The target is muconolactone delta-isomerase from Actinomycetes.

Target sequence: MDTAGVFALPAEARAEVVAREQRAGLALMKAGTLKSIWRVPGKHRNVGIWSARDADELHTVLSSLPIFPYASFDVTALATHPLITGDYAFARAGASSAH

Starting minibinder sequence: SEPEIAVTMTVPPGVLTDFEWLDLQYLLNIAQLEVLIERPESPENRAQREWAKREIEELEREWAGFEEYAEVAGEHDELEAAIAAAEAS

Predicted starting complex, target first:
């Protein structure tokens, strides 16, 4: 059975969710809360880099999105990599800049 | 500064059409590039800003091409026409 022919929302409601989500996403990017976004090929899926103080703030922002009742979110905490902080710059400066 | 967090959003089957999903992603892609262009110009960000301008032009060209092909726009138009016809009967 092809489930693509059964939608959770009628077409008008889907269009409204999309329009509201576009506005919300734009506002979050302008605010710096949503920094970058990429599509995952072949899926209705994207990956974004978000900025939030803590998990409570992130949840509040994600749960405010118009798409939230219909989407799932996987959250991956990131720690700073030593190469980006310049910690490895000490090691590279001591080794050589011959490259 | 605030920590950065990777968030993967997935919309399961039966929520959005392919066209609705692409329309949302297209706008978000352009929006993130426009943020880069709106930053005050500096020597550090000049190359990134010029890259972003070029990418926006590419995305706009690609989207215009999608709109011209009947499969994407035609499926949308056919659905809208079918709804309008059903409501009129």

All structures and binding effects described here are predicted by computation, not measured in a laboratory.

## Mutant 1: position 7

V to M at position 7 of the binder leaves predicted affinity about the same. In the binder's first strand, valine pairs its backbone with target G48 and rests against the hydrophobic W50, L58, L62 and F73. Methionine keeps these contacts and also reaches target V75, so the pocket appears to accept a longer side chain without rewarding it. The starting design remains the parent.

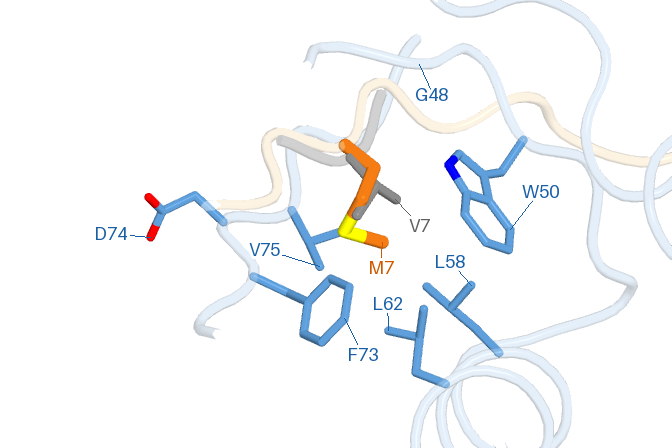
V to M at position 7, with the old side chain in gray, the new one in orange and target residues, including W50, L58, F73 and V75, in blue. Dashes in these pictures mark polar contacts in a single prediction; some don't hold up in repeat predictions, and the text doesn't count them.

## Mutant 2: position 38

E to W at position 38, in the first helix, scores level with the parent. Glutamate forms a salt bridge with target K30, whereas tryptophan lies against target L26 and K30. The added nonpolar contact may simply offset the lost charge pair. The substitution is not kept.

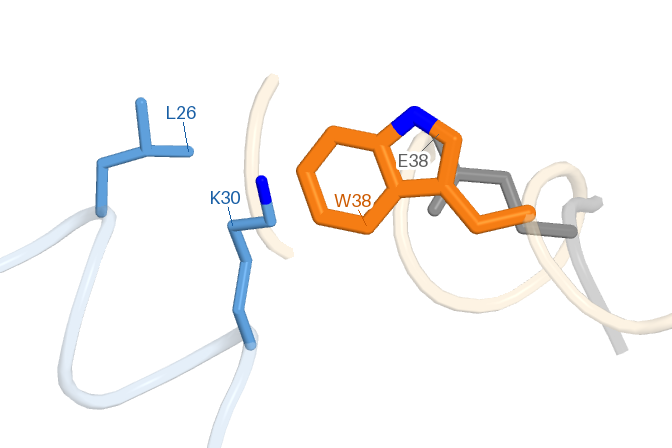
E to W at position 38, beside target L26 and K30.

## Mutant 3: position 4

For E to Y at position 4, the predicted effect is neutral. This strand residue gives up its salt bridge to target K35 but still touches K35 and I49. Tyrosine adds contacts with target S51 and F90, a hydrogen bond to D87 and backbone pairing with L78, while binder P3 loses its backbone bond to target A52. The wider footprint brings no net gain, and E4 stays.

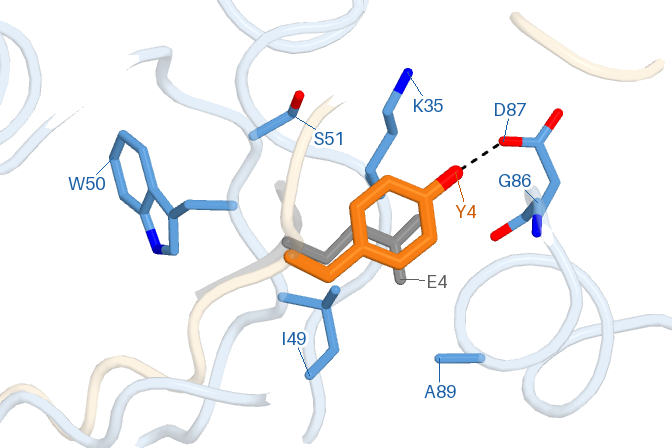
E to Y at position 4, with target K35, I49, S51 and D87.

## Mutant 4: positions 5 and 20

Together, I to M at position 5 and E to R at position 20 are strongly disfavored by the calculation. In the parent, strand residue I5 pairs with target W50 and touches L58, and E20 in the first helix forms a salt bridge with target R14. The mutant cannot be placed reliably on the target and is discarded. Arginine facing R14 could be repelled, but the two effects cannot be separated.

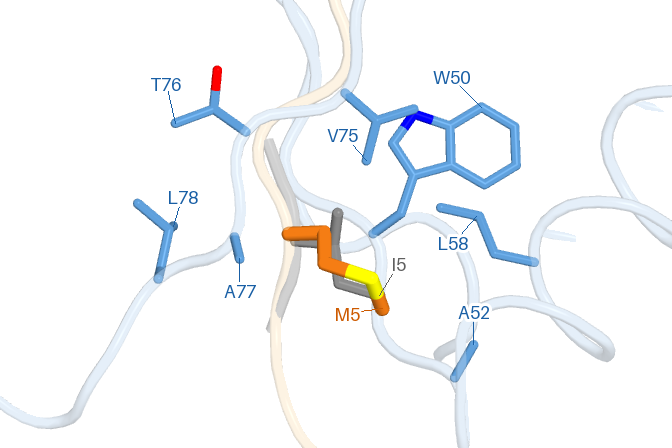
I to M at position 5, with target W50, L58 and V75.

## Mutant 5: positions 3 and 14

With P to W at position 3 and G to S at position 14, the binder is about as likely to bind, by the model. Both loop positions keep their backbone hydrogen bonds, to target A52 and A8 respectively, and tryptophan adds a contact with target A77. Gains and losses elsewhere may cancel: binder E4 pairs with target L78, for example, while binder M9 loses side-chain contact with target N46 and A71. The parent is unchanged.

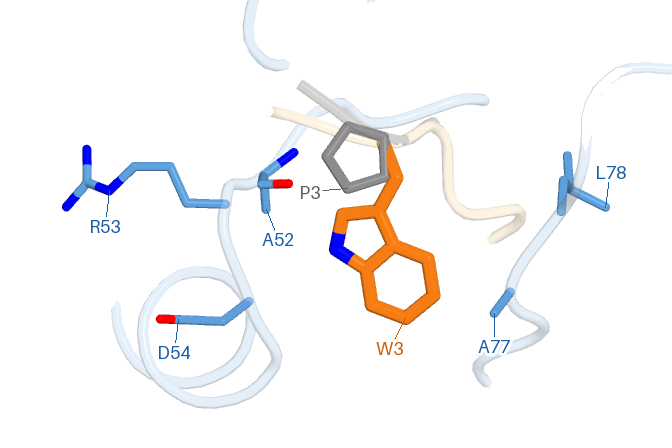
P to W at position 3, near target A52, R53 and A77.

## Mutant 6: positions 16 and 20

L to K at position 16 with E to D at position 20 scores far below the parent, and both are dropped. The parent's loop residue L16 touches target V18, and its E20 pairs with target R14. No dependable bound arrangement emerges for the mutant. Lysine puts a charge at a hydrophobic contact, and aspartate may be too short to reach R14; either or both could be responsible.

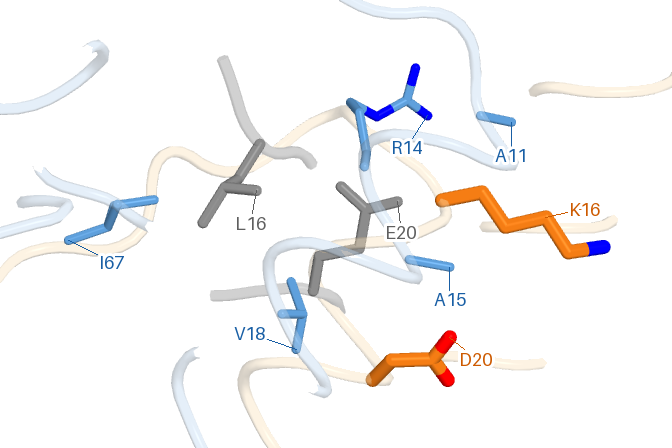
L to K at position 16 and E to D at position 20, laid onto the parent's pose near target R14 and V18.

## Mutant 7: positions 10 and 67

When T to D at position 10 is combined with E to P at position 67, predicted affinity increases. On the strand, threonine's hydrogen bond to target R45 becomes a salt bridge, and backbone pairing with target S72 persists. Position 67, in the third helix, has no lasting target contact before or after. Binder E62 also gains a salt bridge to target R39, although binder P3 and V35 lose contacts. The charge pair with R45 is a plausible cause, but this mutant alone does not isolate it. Both substitutions enter the new parent.

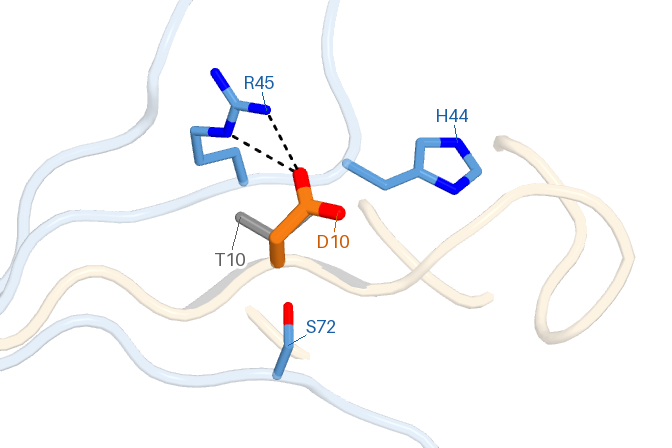
T to D at position 10, with target H44, R45 and S72.

## Mutant 8: position 10

D to T at position 10 has a negative predicted effect. The salt bridge with target R45 reverts to a hydrogen bond, and binder D23 loses a hydrogen bond to target Q22. Because binder P67 is still present, this comparison shows that aspartate itself contributes, probably by complementing the arginine's positive charge. The parent keeps D10.

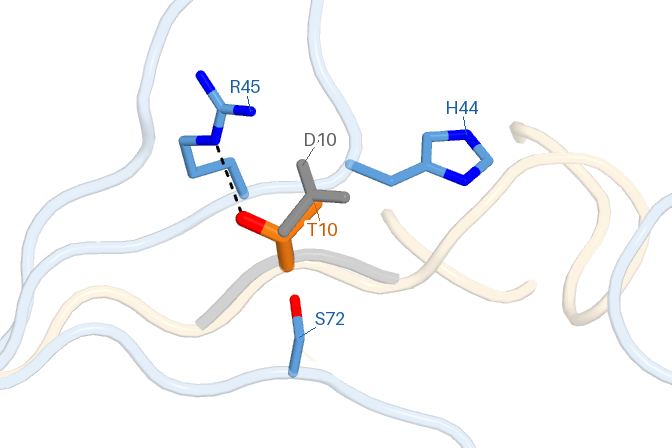
D to T at position 10, beside target R45 and S72.

## Mutant 9: position 8

T to R at position 8 is disfavored by the calculation. Both residues pair with the backbone of target D74 and lie against R45 and V47. Arginine adds a salt bridge to D74, but also brings its positive charge close to target R45. That repulsion may outweigh the new attraction, and T8 is retained in the strand.

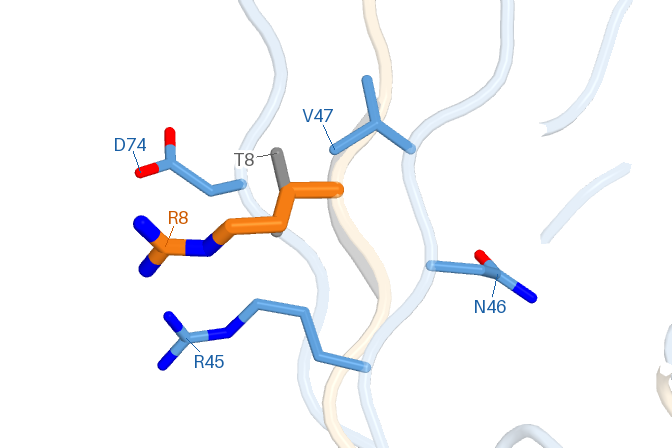
T to R at position 8, among target R45, V47 and D74.

## Mutant 10: positions 6 and 20

A to Y at position 6 plus E to W at position 20 makes the design much less likely to bind, by the model. The parent's small A6 pairs with target T76 and touches L78. Tyrosine might crowd this strand site, and tryptophan cannot replace the salt bridge to target R14. With no trustworthy model of the mutant complex, both explanations remain guesses. Neither substitution is carried forward.

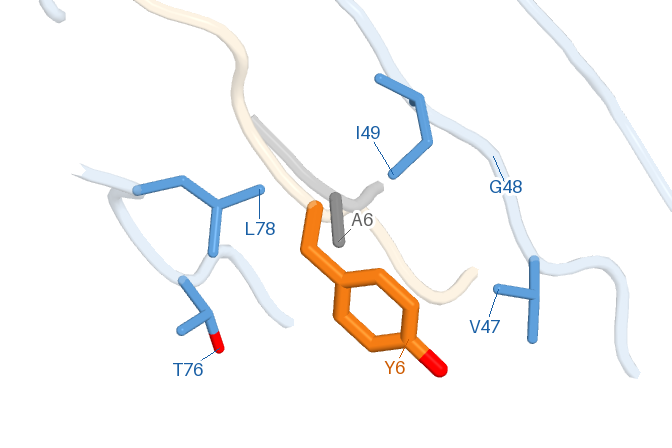
A to Y at position 6, with target V47, I49, T76 and L78.

## Mutant 11: position 6

A to V at position 6 makes no appreciable difference to predicted affinity. Valine preserves the backbone bond to target T76 and the contact with L78, while binder M9 loses touch with target I67. There seems to be room for a modestly larger side chain, but no advantage, so alanine stays.

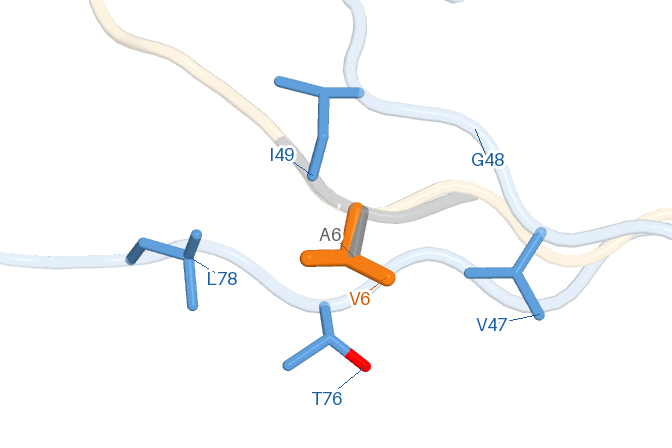
A to V at position 6, near target I49, T76 and L78.

## Mutant 12: position 29

N to L at position 29 scores above the parent and is adopted. Asparagine, in the first helix, only grazes target I37 and R39, and leucine makes no persistent target contact, so direct contacts do not explain the result. Along the helix, binder A31 gains contact with target L26, and binder V35 with target M29 and K30. Binder D23 loses its hydrogen bonds to target Q22, and binder L28 its contact with target G25. Leucine suits helices better than asparagine does and may stabilize or reseat this one.

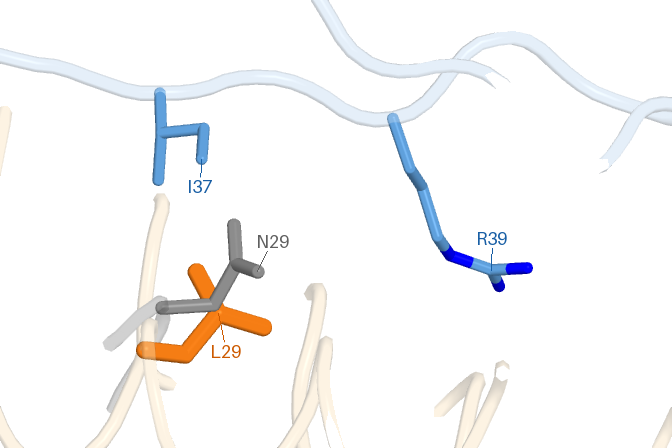
N to L at position 29, with target I37 and R39.

## Mutant 13: positions 7 and 35

V to I at position 7 and V to F at position 35 are, as a pair, neither favored nor disfavored by the calculation. Isoleucine occupies the pocket of target W50, L62 and F73 and adds L58, which valine does not reach in this parent. On the helix, phenylalanine meets the same target M29 and K30 as valine. Extra hydrophobic bulk appears to offer little here, and the parent stands.

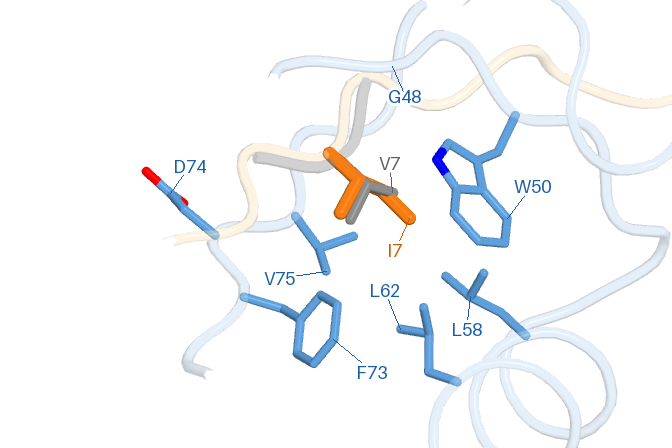
V to I at position 7, among target W50, L58, L62 and F73.

## Mutant 14: position 17

T to S at position 17 scores about the same as the parent. In the loop before the first helix, threonine only brushes target R14 and H44, while serine settles against target F7. Threonine's extra methyl group seems to matter little, and the substitution is not taken up.

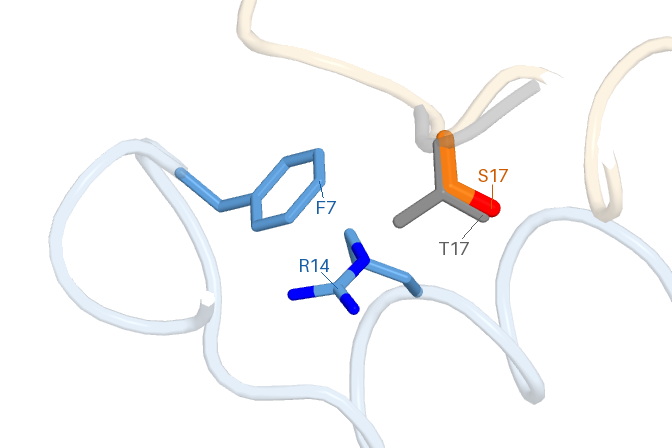
T to S at position 17, near target F7 and R14.

## Mutant 15: position 31

A to D at position 31 is favored by the calculation. Alanine, in the first helix, touches only target L26. Aspartate lies against target Q22, L26 and M29, and forms hydrogen bonds with Q22 and the backbone of L26. The gain probably comes from reaching polar partners that a methyl group cannot use, even among hydrophobic neighbors. This mutant becomes the parent.

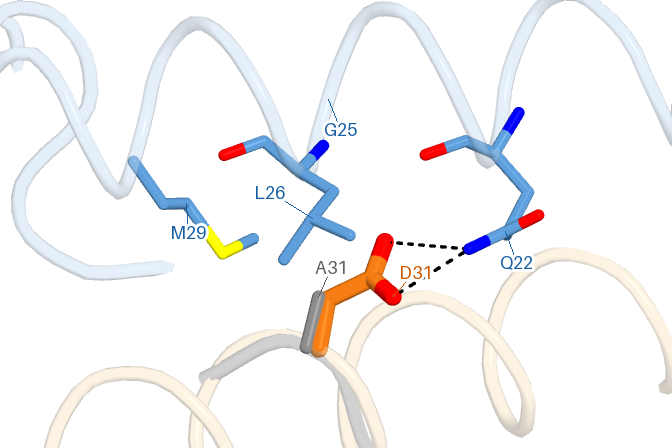
A to D at position 31, with target Q22, G25, L26 and M29.

## Mutant 16: positions 2 and 11

After E to D at position 2 and V to M at position 11, predicted affinity is essentially unchanged. Both sit in loops flanking the strand. Aspartate loses the hydrogen bond to target S51, picks up contact with R53 and remains near the like-charged E57. Methionine reproduces valine's backbone bond to target H44 and its contact with I67. Neither is kept.

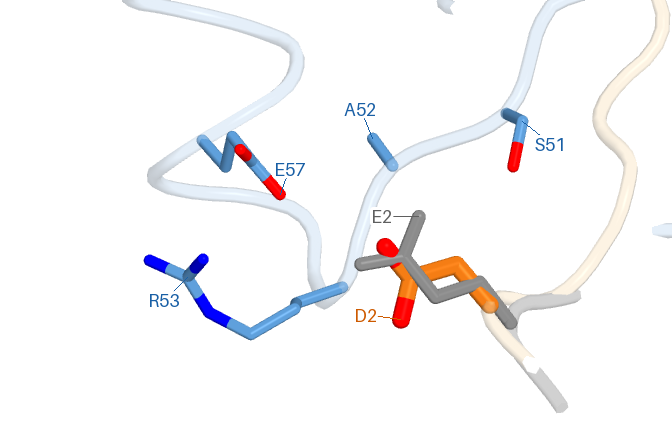
E to D at position 2, with target S51, A52, R53 and E57.

## Mutant 17: positions 27 and 32

With L to V at position 27 and Q to S at position 32, predicted affinity decreases. The shorter side chains still touch target Q22 and M29 respectively, but their neighbors in the first helix lose contacts: binder D31 no longer bonds to or touches target Q22, and binder L24 parts from target V18. Valine and serine both suit helices less well than the residues they replace, so either could disturb this stretch. The parent is retained.

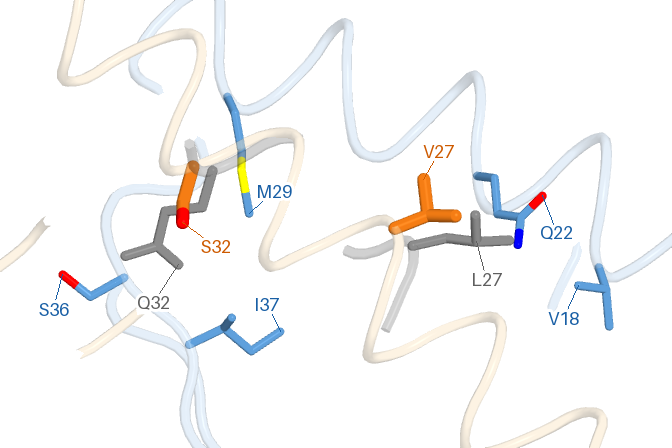
L to V at position 27 and Q to S at position 32, with target V18, Q22 and M29.

## The resulting design

The best design is mutant 15, which scores far above the starting design in the predictions. It carries T to D at position 10, N to L at position 29, A to D at position 31 and E to P at position 67, the last of which is never tested alone.

Final sequence: SEPEIAVTMDVPPGVLTDFEWLDLQYLLLIDQLEVLIERPESPENRAQREWAKREIEELEREWAGFPEYAEVAGEHDELEAAIAAAEAS

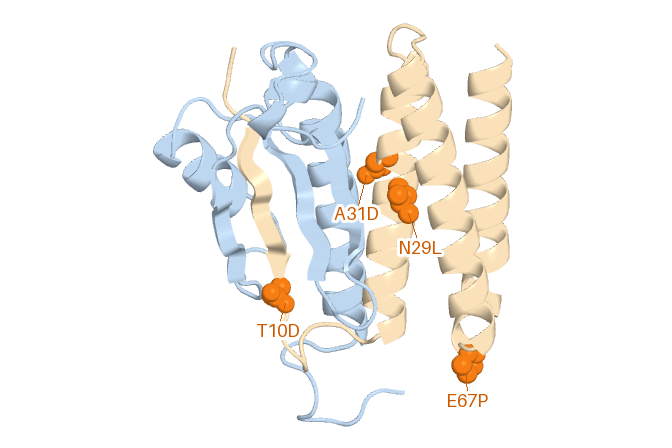
The whole final complex, with the target in pale blue, the binder in pale orange and side chains that differ from the start as orange spheres.

## What the target wants from a binder

The modelled interface rests on a strand and a helix. Binder residues 4 to 11 pair their backbones alternately with target segments H44 to W50 and S72 to L78. Hydrophobic I5, V7 and M9 cover the target surface formed by L58, L62, I67 and F73. Somewhat larger nonpolar residues are tolerated at positions 6 and 7 without benefit. Near target R45, the predictions favor aspartate at position 10 and disfavor arginine at position 8.

Along the binder's first helix, W21, L24, L27, L28 and V35 supply nonpolar contacts. The predictions favor aspartate at position 31, where it can hydrogen-bond to target Q22, and leucine at position 29, which seems to act indirectly. They disfavor shortening L27 and Q32 together.

Glutamate at position 20, opposite target R14, is the safest choice. Every mutant that replaces it loses much predicted affinity, even the one with aspartate, although each also carries another substitution. Overall, the predictions favor matched charges and well-placed hydrogen bonds around the existing hydrophobic contacts over added bulk.